User: The target is a DUF3509 domain-containing protein from an Alphaproteobacteria bacterium, and the binder is an antibody Fv.

Target sequence: MSHASNDPMLELLAQSLIAWRIAGSIRRTSGGAILLRAGRKEIRIEPAPNNLPFRWMVGVDGRERGAISLLAVLRQVRAAIDPGYTPNNRVRIAVSPPVPS

Starting Fv: VH: EVQLQESGPGLVKPSETLSLTCTVSGFSLDLYQISWVRQPPGKGLEWLGVMLLLGETNYNSVFKSRLTISKDNSKNQVSLKLSSVTAADTAVYYCARVGYLPVGMDYWGQGTLVTVSS VL: DIVLTQSPDSLAVSLGERATINCRASESLVFLGLNLLHWFQQKPGQPPKLLIYRASNRASGIPDRFSGSGSRTDFTLTISSLQAEDVAVYYCHQQASTTQTFGGGTKVEIK

In silico complex, binder last:
Amino acid sequence: MSHASNDPMLELLAQSLIAWRIAGSIRRTSGGAILLRAGRKEIRIEPAPNNLPFRWMVGVDGRERGAISLLAVLRQVRAAIDPGYTPNNRVRIAVSPPVPS
Amino acid sequence: EVQLQESGPGLVKPSETLSLTCTVSGFSLDLYQISWVRQPPGKGLEWLGVMLLLGETNYNSVFKSRLTISKDNSKNQVSLKLSSVTAADTAVYYCARVGYLPVGMDYWGQGTLVTVSS
Amino acid sequence: DIVLTQSPDSLAVSLGERATINCRASESLVFLGLNLLHWFQQKPGQPPKLLIYRASNRASGIPDRFSGSGSRTDFTLTISSLQAEDVAVYYCHQQASTTQTFGGGTKVEIK
């Protein structure tokens, strides 16, 4: 389990796991992506390519989806790792909505 | 400049609902959790609950049946309602921002006294 | 719920001397490898002020005479050289559970 005080995204994700009481691990890879493991899932978070209308790409078990905001990242992470969670009813701005988990 | 300010009636009758609003500025409710904490006169701090980023709440188990926290990101407001109040609910009520270094509560409002009296 | 027991309830210390405050938790405050215990200072008529986060990290603007130590269930706040402006009540607070709690407070006074 890693902690980095100079890494705002990693810290936000850690604070969210704490608030949700969902155990897991978070680390930043050497390539710059965040790997989060919780709820028997592996989540990859990285900046989106400049040519897409997203700020982040969120990968769940090898399938990627864009996110336009930090809240969208958190919703995707929560939905993937917490089977009792029902996301907000808003449609995401992704061109390919995620497979419901 | 980060600011939080509590507002609401200073006097509430027993059995009624205490209702407070925390208005924030200098940061986004999309990025920061907000906690409510109270302090009865001459006594210690008592955590009431926290509004999470995705709109859920964690409540103090003692107050869970009487307590509702809600937020409106477009108005920069987080609200507290405590139903069926008694004299024991007389306290200074604070709202506080939860910082993401998981640092607990890094900025606090000035607090507002609510008195429960006939 | 996690109970935080502070000791002593009150403490009188001479100017320039060391003040030591203890906080004991009824269960481990470690979650995700972090000690989720914070320290607050409160002066009369003011809101609490964050001093130390995650057991040992000074908050922004806090003088280095304040330090925190400990892990899991046993935590200590130390004021290495007490100043007049340090007269306050000090609280520990845990963020390790969905129901968060405060210790009962320790009042620090000048002897």
């Amino acid at each position: 389990m890693s902690h980095a005080s100079n890494d705002p995204m990693l810290e936000l994700l850690a604070q969210s796991l704490i608030a949700w009481r969902i155990a897991g691990s978070i680390r930043r890879t050497s390539g710059g992506a965040i790997l989060l493991r919780a709820g028997r899932k592996e989540i990859r978070i990285e900046p989106a390519p400049n040519n897409l209308p997203f700020r982040w790409m969120v990968g769940v078990d090898g399938r990627e989806r864009g996110a336009i905001s930090l809240l969208a990242v958190l919703r995707q992470v929560r939905a993937a790792i917490d089977p009792g969670y029902t996301p907000n009813n808003r449609v995401r701005i992704a061109v390919s909505p995620p497979v419901p988990s | 400049e980060v600011q939080l300010q509590e507002s609401g009636p200073g006097l509430v009758k027993p059995s009624e609902t205490l209702s407070l609003t925390c208005t924030v500025s200098g940061f986004s409710l999309d990025l920061y959790q907000i906690s409510w904490v109270r302090q009865p006169p001459g006594k210690g701090l008592e955590w009431l609950g926290v509004m999470l980023l995705l709109g859920e709440t964690n409540y103090n188990s003692v107050f869970k049946s009487r307590l509702t926290i809600s937020k409106d990101n477009s108005k920069n407001q987080v609200s507290l309602k405590l139903s069926s109040v008694t004299a024991a609910d007389t306290a200074v009520y604070y709202c506080a921002r939860v910082g993401y270094l998981p640092v607990g509560m890094d900025y606090w409002g000035q607090g507002t006294l609510v008195t429960v009296s006939s | 719920d996690i109970v935080l027991t502070q000791s002593p309830d009150s403490l009188a210390v001479s100017l320039g001397e060391r003040a030591t405050i203890n906080c004991r938790a009824s269960e481990s405050l470690v979650f995700l490898g972090l000690n989720l215990l914070h320290w607050f200072q409160q002066k009369p008529g003011q809101p609490p002020k964050l001093l130390i986060y995650r057991a040992s990290n000074r908050a922004s603007g806090i003088p280095d005479r304040f330090s925190g130590s400990g892990s899991r269930t046993d935590f200590t706040l130390t004021i290495s050289s007490l100043q007049a402006e340090d007269v306050a009540v000090y609280y520990c607070h845990q963020q390790a559970s969905t129901t968060q709690t405060f210790g009962g407070g320790t009042k620090v006074e000048i002897k």

What does the site look like?

Model: It is mostly helical. One stretch mixes polar Glu11 and Gln15 with nonpolar Leu12, Ile18 and Ala19. Another sets Leu70, Leu71 and Leu74 beside Arg75 and Arg78. All structures and outcomes here are computed predictions, untested by experiment.

Binder residues carry H: or L: for the heavy or light chain, each numbered sequentially; target residues have no prefix. Each step starts from the baseline, the best design so far.

User: What does H:p.Leu52Gln/H:p.Glu56Trp/L:p.Leu36Glu/L:p.Thr98Tyr do?

Model: It comes out far behind in the prediction. In the baseline, H:Leu52 rests on Ala19, L:Leu36 on Ile18 and L:Thr98 on Arg21, while H:Glu56 forms a salt bridge with Arg78. The variant cannot be placed reliably, but making nonpolar contacts polar and removing the acid are plausible costs.

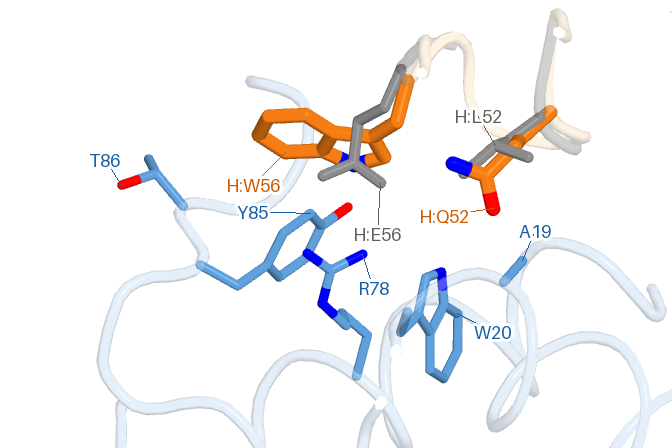
H:p.Leu52Gln/H:p.Glu56Trp is overlaid on the earlier pose, with old side chains gray, new ones orange, and target residues including Ala19 and Arg78 blue. Here and below, any dashes link polar atoms that lie close in one sampled model; some don't hold up in repeat predictions, and the text doesn't count them.

User: And H:p.Leu31Thr/H:p.Gln33Pro/H:p.Val98Asn?

Model: The calculation strongly disfavors it. H:Leu31 lies against Leu70, whereas threonine only grazes Leu12, and H:Leu101 loses Ser5. Positions H:33 and H:98 keep their contacts with Gln15. These modest changes hardly explain so large a drop; proline may strain the backbone.

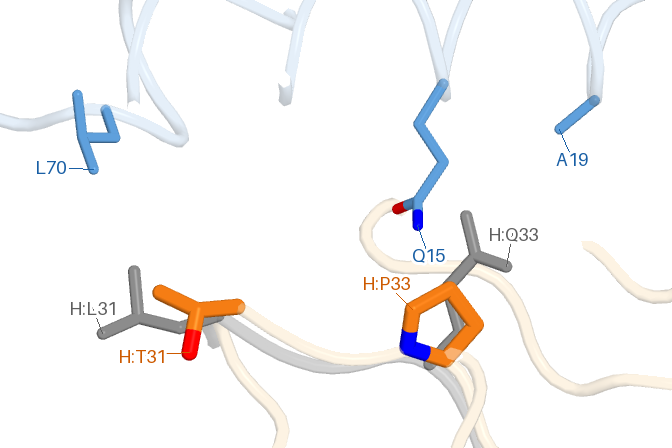
H:p.Leu31Thr/H:p.Gln33Pro is shown with Gln15, Ala19 and Leu70.

User: How about H:p.Leu53Ile/H:p.Leu54Asp/H:p.Tyr100Lys?

Model: This is predicted to bind better and becomes the baseline. H:Asp54 exchanges leucine's packing against Leu74, Arg75 and Arg78 for a hydrogen bond to Trp20 and a salt bridge with Arg78. H:Glu56 gives up that bridge and meets Tyr85, and H:Asp30 loses Leu71. H:Ile53 retains Leu12 and Leu74, while H:Lys100 keeps Glu11 but loses Leu12. An acid plausibly suits the arginine-rich patch, though no single mutation can take the credit.

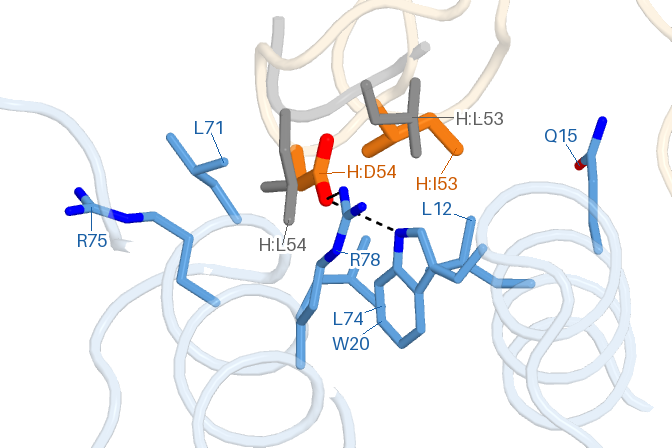
H:p.Leu53Ile/H:p.Leu54Asp is shown with Leu12, Trp20, Leu74 and Arg78.

User: What happens with H:p.Leu101Ser/L:p.Phe31Lys/L:p.Gln95Met?

Model: It is predicted to destabilize the complex greatly. In the baseline, H:Leu101 contacts Ala4, Ser5 and Glu11, L:Phe31 covers Ile18 and Arg21 through Ala23, and L:Gln95 brushes Ile18. No dependable arrangement emerges for the variant. Lost hydrophobic surface, or a positive charge near Arg21, could be responsible.

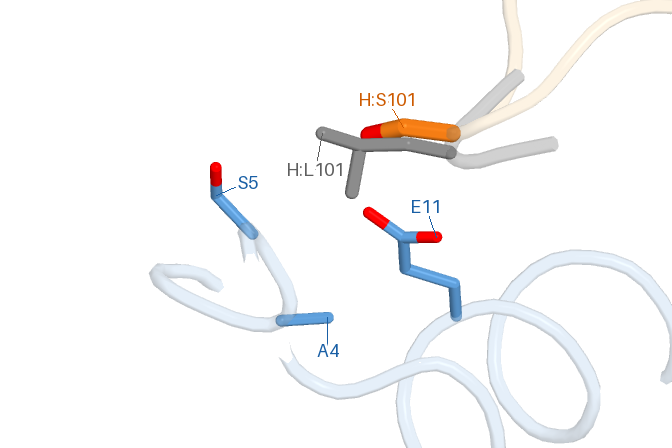
H:p.Leu101Ser is overlaid on the earlier pose beside Ala4, Ser5 and Glu11.

User: And H:p.Leu52Gly/H:p.Glu56Asp/H:p.Gly99Glu?

Model: That is predicted to be very harmful. The baseline has H:Leu52 against Ala19, H:Glu56 against Tyr85, and the H:Gly99 backbone hydrogen-bonded to Gln15. The new contacts are uncertain, but the shortened side chains may lose their reach, and glutamate may crowd the loop.

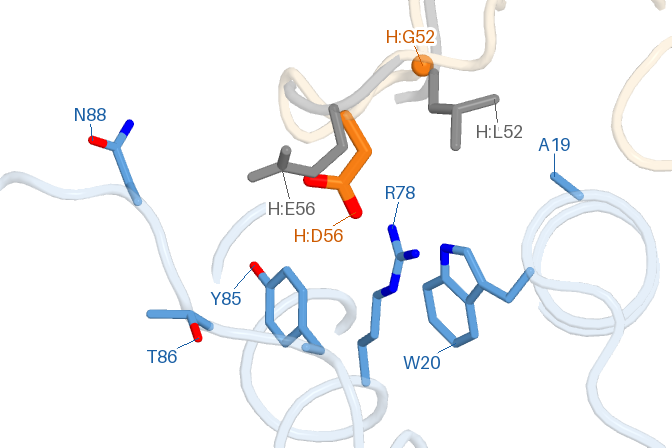
H:p.Leu52Gly/H:p.Glu56Asp is overlaid on the earlier pose near Ala19, Arg78 and Tyr85.

User: What about L:p.Phe31Pro/L:p.Leu32Val/L:p.Leu34Val?

Model: It is predicted to bind much worse. All three shrink side chains in the first light-chain loop, where L:Phe31 covers the Ile18 patch, L:Leu32 meets Met1, Leu17 and Ala23, and L:Leu34 skims Met1 and Ile18. The variant has no trustworthy placement, so reduced coverage is only a possible explanation.

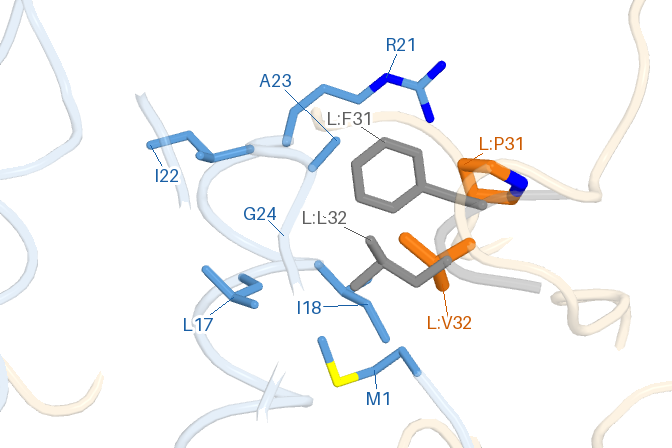
L:p.Phe31Pro/L:p.Leu32Val is overlaid on the earlier pose near Leu17, Ile18, Arg21 and Ala23.

User: How does H:p.Asp54Leu/H:p.Lys100Tyr/H:p.Val103Pro/L:p.Thr98Ala fare?

Model: It comes out ahead in the prediction and is carried forward as the baseline. Two starting residues return, in a shifted pose. H:Leu54 replaces aspartate's polar bonds with packing among Trp20, Leu74, Arg75, Arg78 and Tyr85. H:Tyr100 spans Pro8, Glu11, Leu12 and Gln15, where lysine meets only Glu11. H:Pro103 grazes Glu11 and Gln15, whereas valine has no steady contact, and L:Ala98 keeps a faint touch on Arg21 but not Ala19.

Elsewhere, H:Asp30 gains Leu71, H:Leu31 gains Leu70, and H:Glu56 leaves Tyr85 to pair with Arg78 again. H:Gln33 loses Gln15, and H:Ile53 loses Leu12. The shift may let the restored side chains settle more fully.

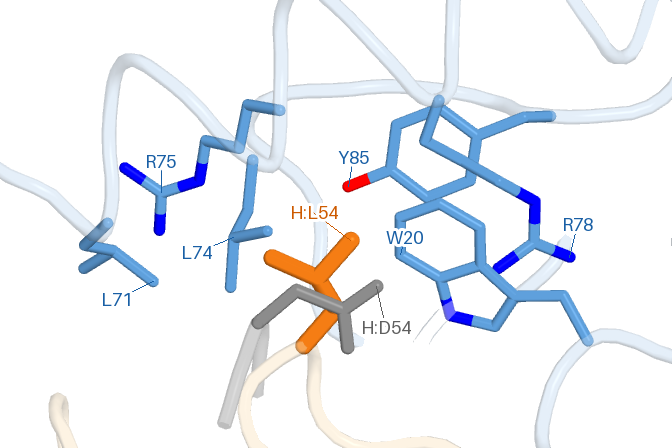
H:p.Asp54Leu is shown with Trp20, Leu74, Arg75, Arg78 and Tyr85.

User: What does H:p.Tyr100Phe/H:p.Pro103Tyr/L:p.Phe31Val/L:p.Ser97Tyr do?

Model: It is heavily disfavored by the calculation. H:Phe100, lacking the hydroxyl, loses Gln15, which H:Tyr103 now leans on. L:Val31 keeps Ile18, L:Leu32 joins it, and L:Tyr97 adds a backbone hydrogen bond to Arg21. The contacts do not explain this result.

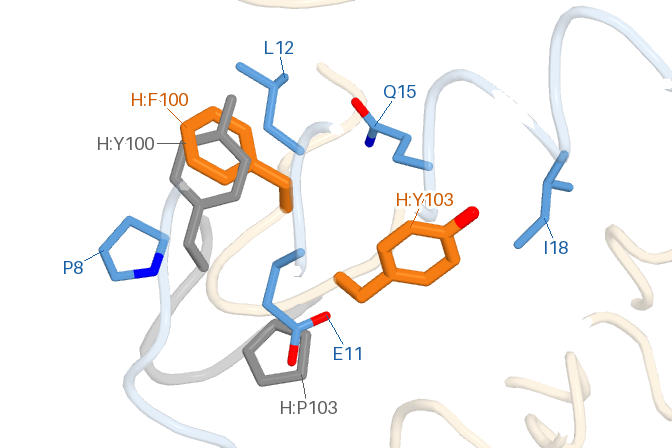
H:p.Tyr100Phe/H:p.Pro103Tyr is shown with Pro8, Glu11, Leu12 and Gln15.

User: And H:p.Leu54Val/L:p.Leu34Pro/L:p.Arg54Ser?

Model: This step is predicted to bind worse. The shorter H:Val54 holds Trp20 and Leu74 but misses Arg75, Arg78 and Tyr85, and L:Ser54 loses arginine's salt bridge with Glu11. Position L:34 has no steady contact either way. The losses seem to outweigh new contacts from H:Glu56 to Trp20 and Tyr85, and from L:Leu32 to Ala14.

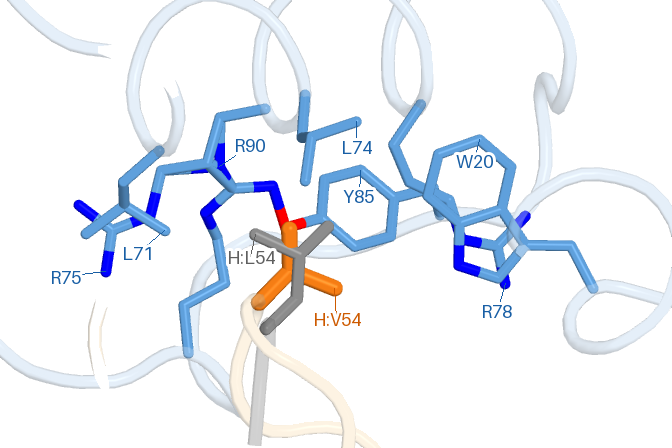
H:p.Leu54Val is shown with Trp20, Leu74, Arg78 and Tyr85.

User: What about H:p.Asp30Tyr/H:p.Gly99Leu/H:p.Pro103Ser/L:p.Leu32Ile?

Model: The prediction puts it far behind. H:Tyr30 keeps Leu71, H:Leu99 keeps the backbone bond to Gln15, and H:Ser103 brushes only Gln15. L:Ile32 trades Gly24 for Ala14, Leu17, Ile18 and Ala23, and H:Pro102 gains Ile18. However, the pose moves: H:Tyr100 loses Leu12, H:Leu101 loses Pro8, and L:Arg54 loses its bridge to Glu11. Extra packing around Ile18 apparently cannot compensate.

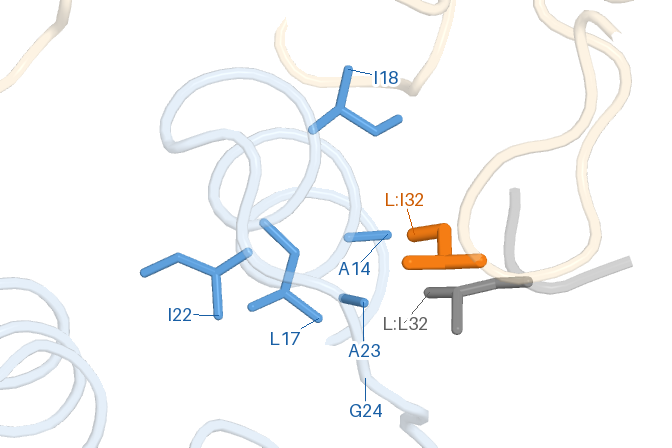
L:p.Leu32Ile is shown near Ala14, Leu17, Ile18 and Ala23, with the old binder overlaid on the new pose.

User: How about H:p.Leu31Phe/H:p.Leu54Gly/H:p.Asn58Glu/L:p.Leu36Val?

Model: It is predicted to be strongly destabilizing. H:Gly54 merely skims Leu71 and Arg75, L:Val36 no longer reaches Ile18, and H:Asp30 loses Leu71. H:Phe31 retains Leu70, while H:Glu58 swaps a faint Ala19 contact for a salt bridge with Arg21. That bridge probably cannot repay the lost leucine packing.

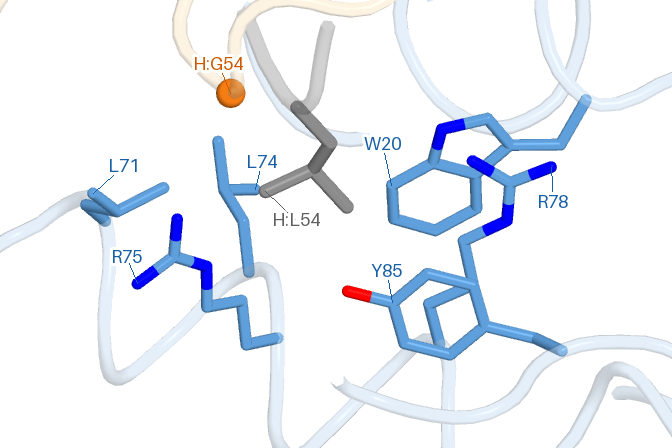
H:p.Leu54Gly is shown with Trp20, Leu71, Leu74, Arg75 and Arg78.

User: And H:p.Leu52Met/H:p.Leu101Lys/H:p.Pro103Lys/L:p.Phe31Tyr?

Model: This is predicted to bind far worse. H:Lys101 exchanges packing against Asn6 and Pro8 for a hydrogen bond to the Ser5 backbone and a salt bridge with Glu11. Meanwhile L:Arg54 loses its own Glu11 bridge, H:Tyr100 loses Pro8, and H:Lys103 makes no lasting contact. H:Met52 keeps Ala19. L:Tyr31 keeps Ile18 and bonds to the backbone of Arg21 and Ile22. The new polar bonds may gain little, since they displace water and an existing charge pair.

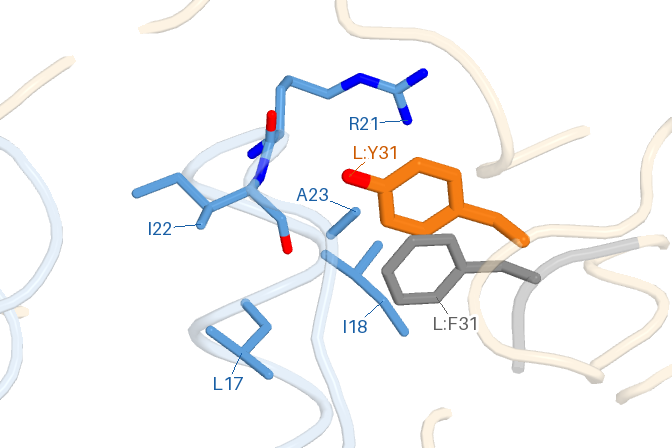
L:p.Phe31Tyr is shown near Ile18, Arg21 and Ile22, with the old binder overlaid on the new pose.

User: What happens with H:p.Glu56Phe/H:p.Asn58Asp/H:p.Tyr100Lys/L:p.Gly33Leu?

Model: The calculation disfavors it by a wide margin. It removes the acid paired with Arg78 and the ring lying between Pro8 and Gln15; H:Asn58 and L:Gly33 have little or no contact to lose. The variant's position is unresolved. Lysine at H:100 also appears in an earlier favored step, so it cannot simply be blamed.

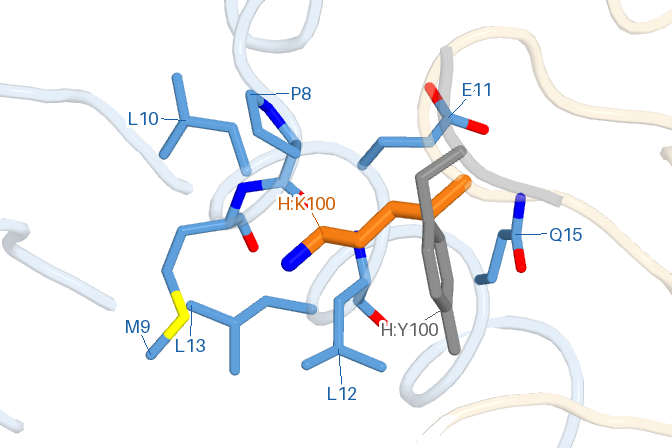
H:p.Tyr100Lys is overlaid on the earlier pose beside Pro8, Glu11, Leu12 and Gln15.

User: What does H:p.Leu31Ser/H:p.Ile53Leu/L:p.Thr99Val do?

Model: It is predicted to be harmless, coming out about level, so the baseline stays. H:Ser31 gives up Leu70, while H:Leu53 keeps Leu74 and adds Leu12. H:Leu54 gains Leu71, and L:Val99 now brushes Arg21. Either the gains offset the loss, or the Leu70 contact matters little.

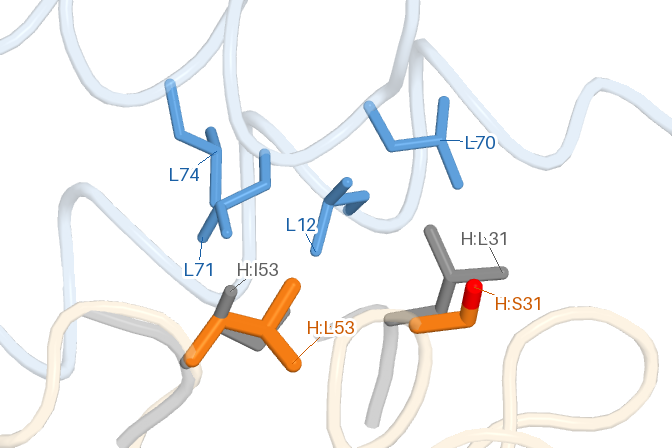
H:p.Leu31Ser/H:p.Ile53Leu is shown with Leu12, Leu70, Leu71 and Leu74.

User: And H:p.Leu31Tyr/H:p.Gly99Ser/H:p.Tyr100Leu?

Model: It comes out behind in the prediction. H:Tyr31 meets Leu71 instead of Leu70, and L:Leu32 gains Ala14. The backbone hydrogen bond to Gln15 passes from H:99 to H:Leu100, which keeps Leu12 and Gln15 but misses Pro8 and Glu11. Leucine may cover this helix less well than a broad ring.

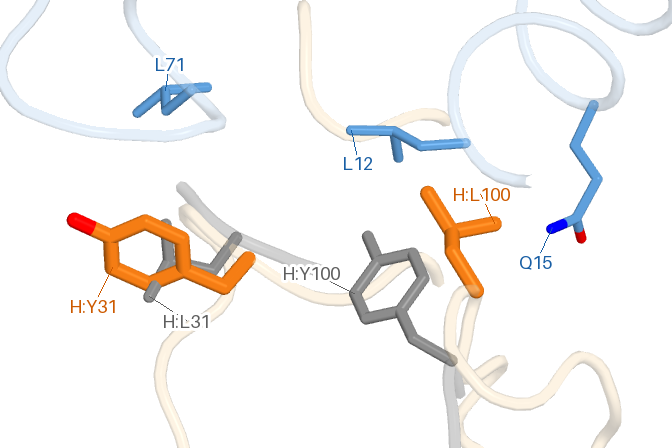
H:p.Leu31Tyr/H:p.Tyr100Leu is shown near Leu12, Gln15 and Leu71, with the old binder overlaid on the new pose.

User: Which design is best overall?

Model: The one from the seventh step, which is predicted to bind far better than the start, with a confidently modelled interface. Its net mutations are H:p.Leu53Ile/H:p.Val103Pro/L:p.Thr98Ala. None is tried alone, and their modest contacts suggest they act indirectly, perhaps through loop shape and pose.

Final Fv: VH: EVQLQESGPGLVKPSETLSLTCTVSGFSLDLYQISWVRQPPGKGLEWLGVMLILGETNYNSVFKSRLTISKDNSKNQVSLKLSSVTAADTAVYYCARVGYLPPGMDYWGQGTLVTVSS VL: DIVLTQSPDSLAVSLGERATINCRASESLVFLGLNLLHWFQQKPGQPPKLLIYRASNRASGIPDRFSGSGSRTDFTLTISSLQAEDVAVYYCHQQASATQTFGGGTKVEIK

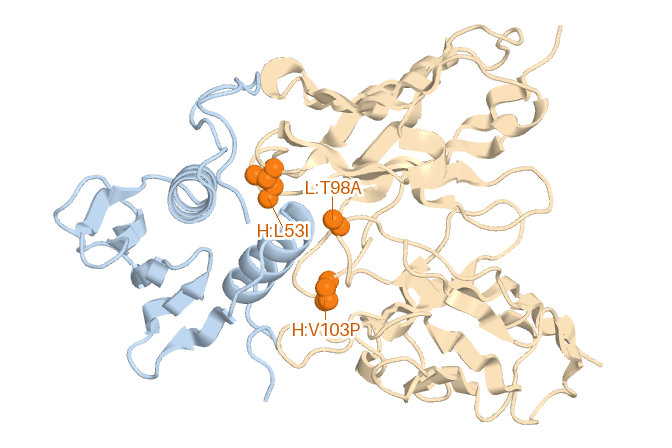
The whole final complex is shown with the target pale blue, the binder pale orange, and side chains differing from the start as orange spheres.

User: So what does this target want from a binder?

Model: Since the mutations come in groups, the lessons are inferences. The predictions favor a side chain at H:54 that reaches Arg78. In the best design it is leucine, which also meets Trp20, Leu74 and Tyr85, though aspartate offers a polar alternative. They favor tyrosine at H:100 along the Glu11 helix, beside glycine at H:99 bonding to Gln15 and proline at H:103.

Around these, the favored design pairs H:Glu56 with Arg78 and L:Arg54 with Glu11. It places hydrophobic side chains at H:52 on Ala19, H:53 on Leu74, H:101 on Pro8, and L:31 and L:36 on Ile18. Position H:31 appears more negotiable.

The predictions disfavor combinations that cut H:54 down to valine or glycine, shrink or charge the residues covering Ile18, or add contacts at the expense of the bridge between L:Arg54 and Glu11.